# Varying a nanobody against an archaeal plasmid stabilization protein

The target was a plasmid stabilization protein from Archaea, or possibly one domain of it. Its binding site combined an exposed strand with a neighbouring helical surface.

Target sequence: MYKLLIRVKLSKELRKLNKKNHVLFEAIFKKADEICINPQHYKNLNYPLNKYKRVHIDSNFVLCFSVDEKAQTVTLVKLAHHKDAY

Starting nanobody: QLQLVESGGGLVQPGGSLRLSCEASGFDFRFYKMGWYRQAPGKQRELVAFITVGGSTNYADSVKGRFTISRDNAKNTVYLQMNSLRPEDTAIYYCATGGGGVEDDGVAEDYWGKGTPVTVSS

All structures and binding outcomes described here were computed, and none was measured. Numbering runs sequentially along each chain and follows no antibody scheme.

In the starting model, the binder's CDR1 loop lay against the helices around target F25, CDR2 sat by target F29 and D33, and CDR3 paired with the strand at target L4 and I6. Each round made one mutation in the template, meaning the best design so far.

## Round 1: G54L

The G54L variant was predicted to bind far less tightly than the template. The backbone of binder G54, in CDR2, had hydrogen-bonded to target D33, and with leucine no reliable pose emerged. A bulky side chain may have crowded this close approach.

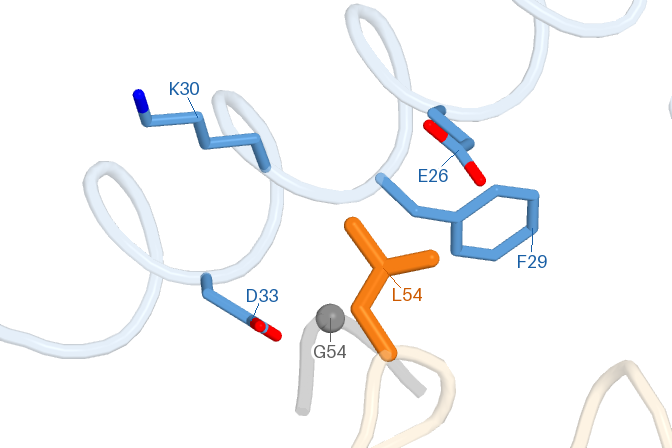
G54L beside target E26, F29, K30 and D33, with the old side chain gray, the new one orange and target residues blue. Dashes in these pictures mark polar contacts in a single prediction; some don't hold up in repeat predictions, and the text doesn't count them.

## Round 2: E103D

Against the template, E103D came out much weaker in predicted binding. Binder E103, in CDR3, had made a backbone hydrogen bond with target I6, whereas the variant could not be placed with confidence. Aspartate offers the same backbone, so that contact did not explain the loss.

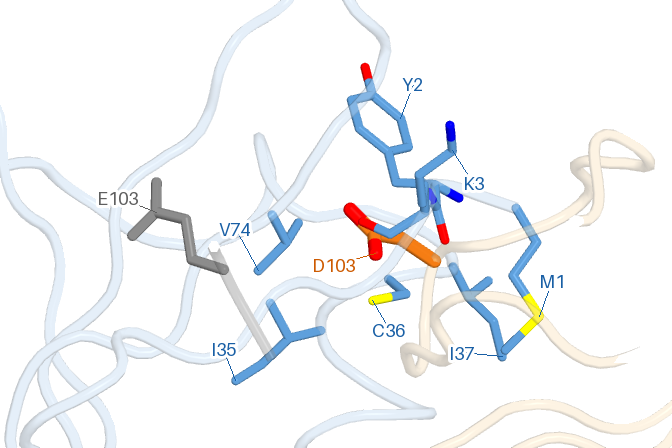
The E103D variant laid onto the template's pose, with target residues including M1, Y2, K3 and I35.

## Round 3: F31L

With F31L introduced, computed affinity fell sharply. Binder F31, in CDR1, had nestled among target I6, S11, L14, R15, F25 and F29. The variant had no dependable pose, probably because leucine could not fill this largely hydrophobic pocket as the ring had.

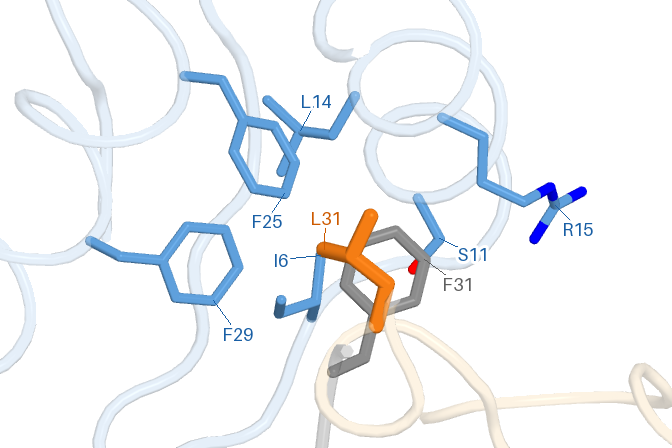
F31L among target I6, S11, L14, R15, F25 and F29.

## Round 4: G101S

G101S left the nanobody a far weaker predicted binder. Its G101, in CDR3, had paired backbone to backbone with target L4 and I6, and serine left the docking uncertain. A polar hydroxyl may have suited these nonpolar neighbours poorly.

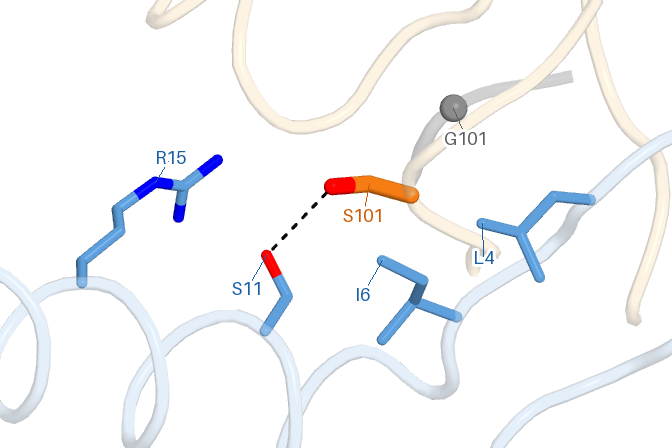
G101S near target L4, I6, S11 and R15.

## Round 5: V102L

In the V102L variant, the modelled interaction was greatly weakened. Binder V102, in CDR3, had rested against target V8 and S11, but leucine gave no convincing complex. Valine branches at its beta carbon, next to the backbone, which favors an extended chain and may have mattered here.

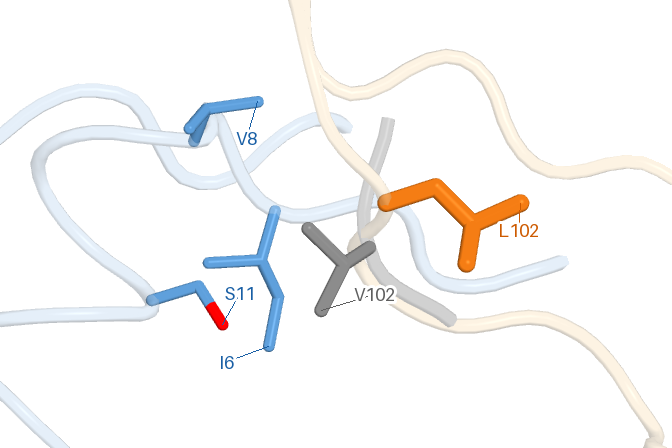
V102L beside target I6, V8 and S11.

## Round 6: G54K

Predicted affinity following G54K turned out much lower. Lysine could in principle have paired with target D33, the partner of the glycine backbone, yet no trustworthy pose resulted. As with leucine, size was a plausible obstacle.

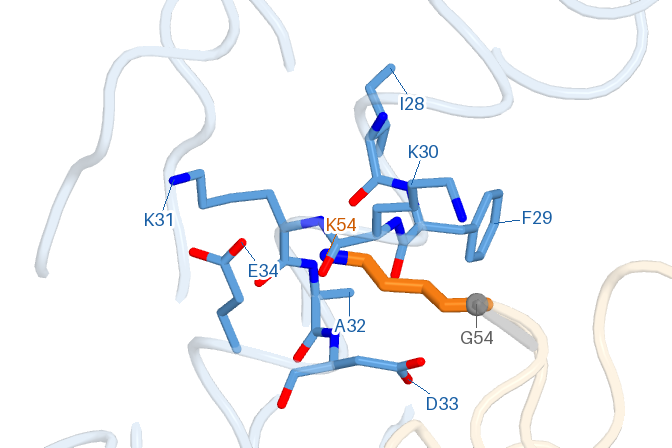
The G54K variant laid onto the template's pose, with target residues including F29, K30, D33 and E34.

## Round 7: V53F

The V53F variant was expected to bind far less tightly, so the starting design remained the template. Binder V53, in CDR2, had leaned on target F29, and phenylalanine left the pose unresolved. Aromatic rings can stack, but this spot perhaps lacked the room.

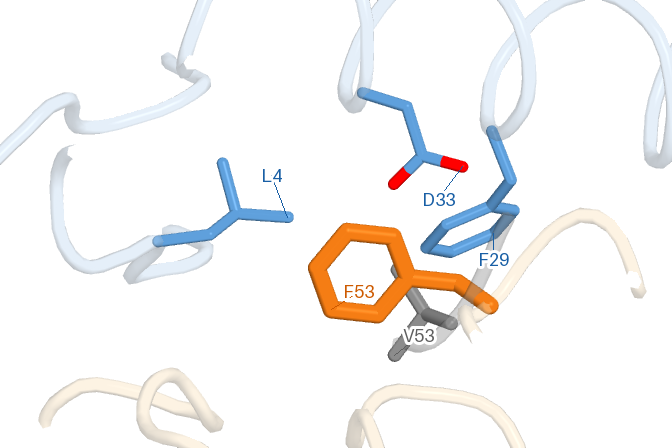
V53F near target L4, F29 and D33.

## Round 8: R30I

Set against the template, R30I bound far more tightly in the prediction and was carried forward. Binder R30, in CDR1, had touched target F25 and formed a salt bridge with target E26. Isoleucine kept only the F25 contact. Elsewhere, binder T52 came away from target M1, and binder G54 lost its hydrogen bond to target D33.

These losses could not explain the gain. One inference is that a compact hydrophobic side chain suited the F25 ring better than a flexible, charged one.

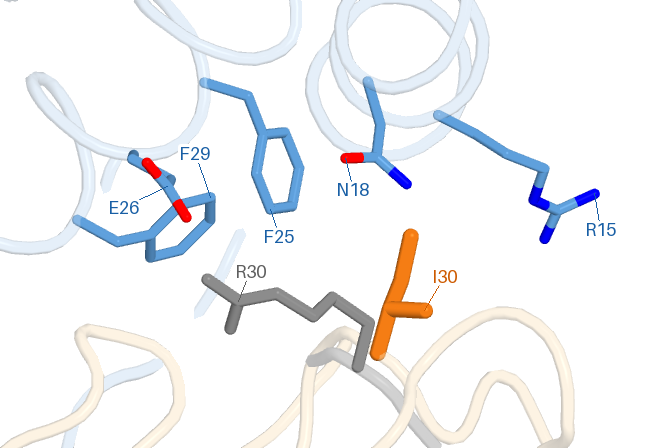
R30I with target R15, N18, F25, E26 and F29.

## Round 9: V102I

With V102I introduced, predicted affinity held roughly steady, and the template kept valine. Isoleucine made the same contacts with target V8 and S11. It shares valine's beta branching, which may be why it was tolerated, although leucine had been tried in an earlier template.

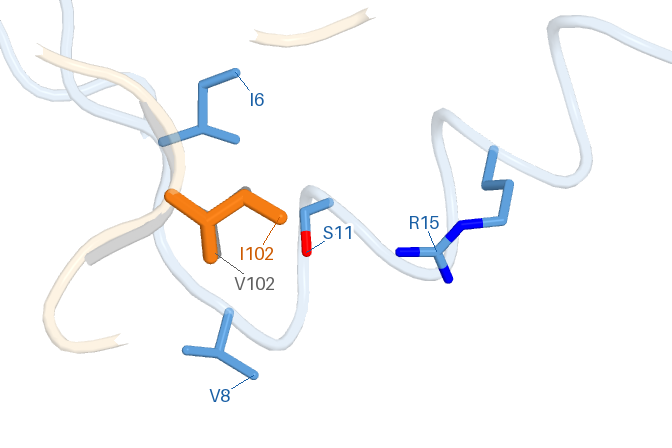
V102I beside target I6, V8, S11 and R15.

## Round 10: G54R

G54R left the nanobody a much weaker binder in the model. Its G54 had only grazed target F29, K30 and D33. Arginine lay against F29 and K30 and formed salt bridges with target E26 and D33, but binder T52 and S56 both lost their hydrogen bonds to D33. The new contacts apparently displaced a more valuable arrangement.

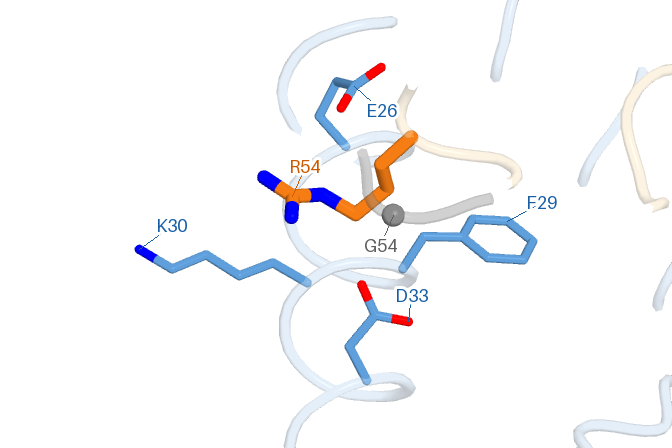
G54R among target E26, F29, K30 and D33.

## Round 11: E103P

In the E103P variant, the computed interaction was severely weakened. In this template, binder E103 lay against target L5 and shared a backbone hydrogen bond with target I6, while proline scarcely reached either. Proline lacks an amide hydrogen and constrains the backbone, which likely disrupted strand pairing.

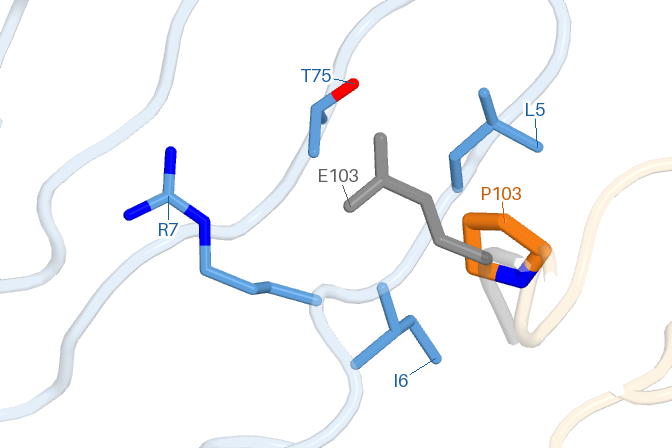
E103P near target L5, I6, R7 and T75.

## Round 12: G101V

Predicted affinity following G101V turned out higher, and the mutation joined R30I in the template. Binder G101 had hydrogen-bonded to the backbone of target L4 and I6. V101 instead settled against target V8 and S11, where binder V102 had been.

The loop appeared to have slid by one residue. Binder G100 now paired with target L4 and I6, and V102 took over the I6 backbone bond from binder E103. Binder F50 and T52 also gained contact with target M1. The benefit may have come from this whole rearrangement.

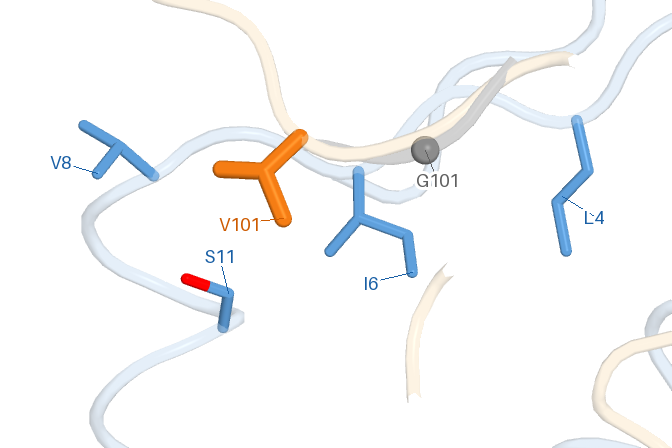
G101V with target L4, I6, V8 and S11.

## Round 13: V102N

The V102N variant was predicted to bind far less tightly than the new template. Binder V102 had covered target L5 and made backbone hydrogen bonds with target I6 and V8. Asparagine yielded no reliable pose, perhaps because it is polar and a poor strand former.

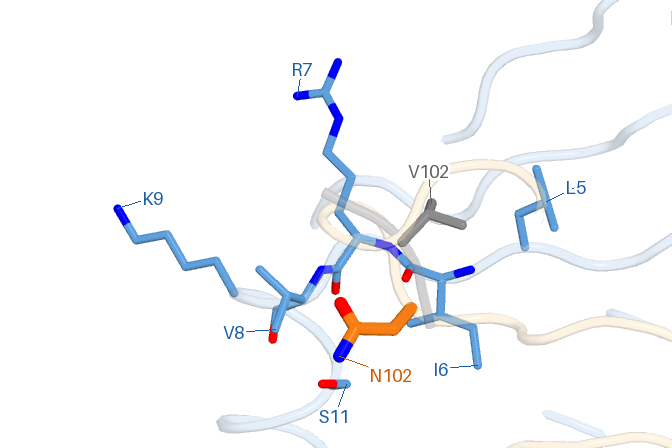
The V102N variant laid onto the template's pose, with target residues including L5, I6, R7 and V8.

## Round 14: V102Y

Compared with the template, V102Y was much weaker in modelled binding. Valine's fit against target L5 gave way to an uncertain placement. Tyrosine is comfortable in strands, so its bulk or shape was the likelier difficulty.

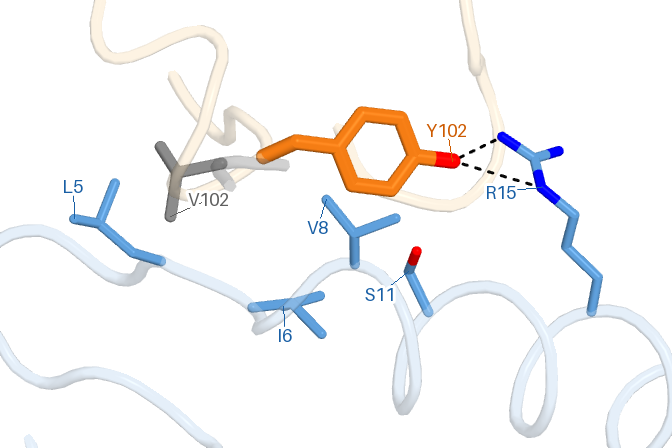
V102Y near target L5, I6, V8, S11 and R15.

## Round 15: V101T

With V101T introduced, expected affinity fell steeply. Binder V101 had sat against target V8 and S11, and the variant could not be docked convincingly. Threonine nearly matches valine's shape but trades a methyl for a hydroxyl, suggesting that this spot needed nonpolar surface.

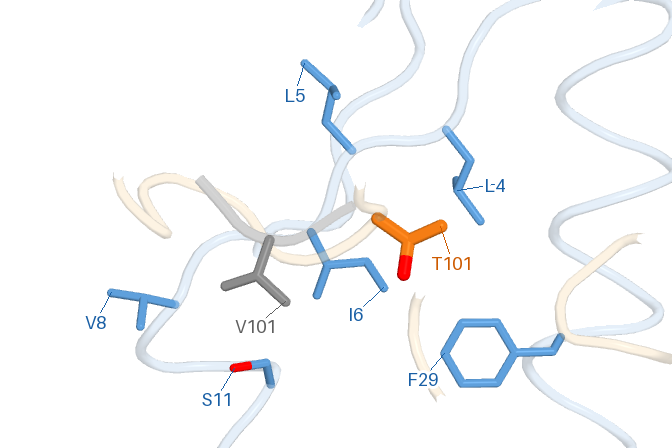
The V101T variant laid onto the template's pose, with target residues including L4, I6, V8 and S11.

## Round 16: V102L

V102L, now tried in the shifted loop, left the nanobody a far weaker predicted binder. No credible pose replaced valine's contacts with target L5, I6 and V8. Hydrophobicity alone seemed insufficient, again pointing to branching near the backbone.

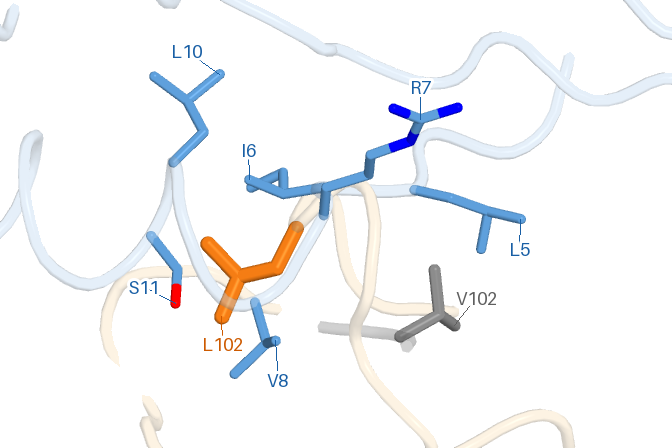
The V102L variant laid onto the template's pose, with target residues including L5, I6, R7 and V8.

## Round 17: D104E

In the D104E variant, the modelled interaction was essentially preserved, and the template kept aspartate. Binder D104, in CDR3, had only brushed target R7. The longer glutamate lay against it, but the added contact brought no clear benefit.

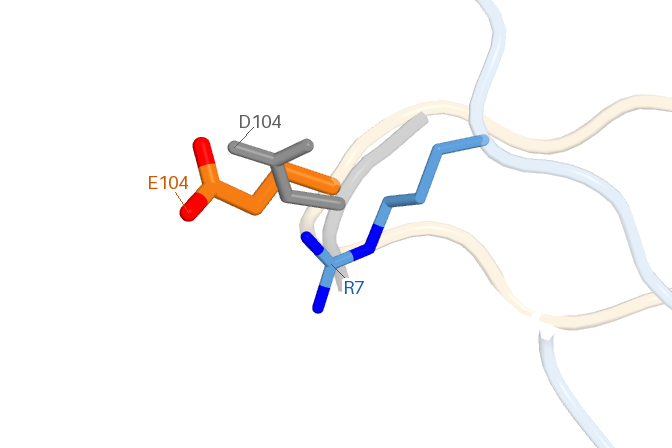
D104E beside target R7.

## Round 18: V101Y

Computed affinity following V101Y turned out much lower. Tyrosine met target L4 and I6 in place of V8 and S11, and the nanobody shifted. Binder I30 and N73 gained contact with target N18, as did binder V53 with target F25. However, binder F50 and T52 left target M1, and T52 lost its hydrogen bond to target D33. The ring was probably too large for valine's niche.

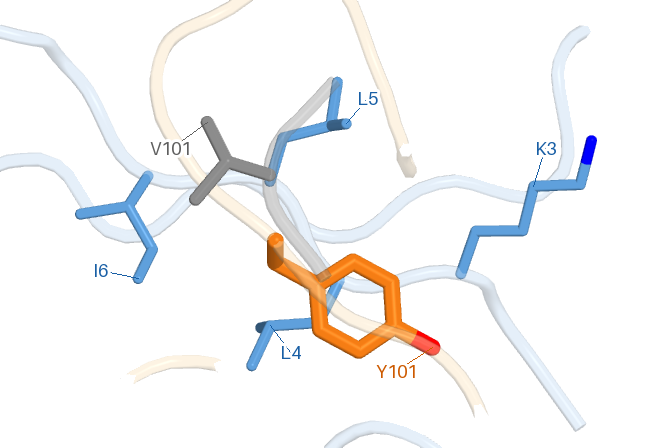
V101Y with the old binder laid onto the new pose, beside target K3, L4, L5 and I6.

## The final design: R30I and G101V

The top-ranked design carried R30I and G101V and was predicted to bind far more tightly than the start.

Final nanobody: QLQLVESGGGLVQPGGSLRLSCEASGFDFIFYKMGWYRQAPGKQRELVAFITVGGSTNYADSVKGRFTISRDNAKNTVYLQMNSLRPEDTAIYYCATGGGVVEDDGVAEDYWGKGTPVTVSS

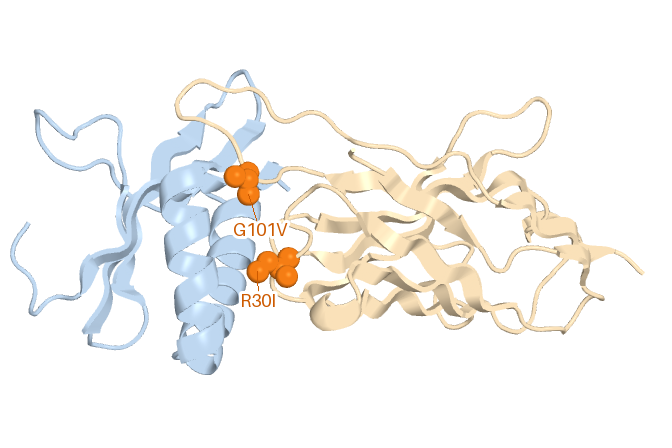
The whole final complex, with the target pale blue, the binder pale orange and the side chains from R30I and G101V as orange spheres.

## What this target wants from a binder

On the helices, the predictions favored well-fitted hydrophobic side chains: binder I30 against target F25, aromatic F31 in the adjoining pocket, and compact V53 against target F29. They also favored glycine at binder position 54, with the hydroxyl-bearing T52 and S56 hydrogen-bonded to target D33.

Along the strand, they favored backbone pairing through binder G100 and V102, with small, nonpolar, beta-branched side chains at 101 and 102. Salt bridges from binder D28 to target R15 and from binder D110 to target K3, along with binder F50 on target M1, completed the modelled interface, though no mutation tested them.

The changes to avoid, by these predictions, were bulk at binder positions 53 and 54, leucine at 31 or 102, polar or aromatic residues at 101 and 102, and aspartate or proline at 103. Side-chain fit and intact backbone pairing appeared to matter more than extra salt bridges.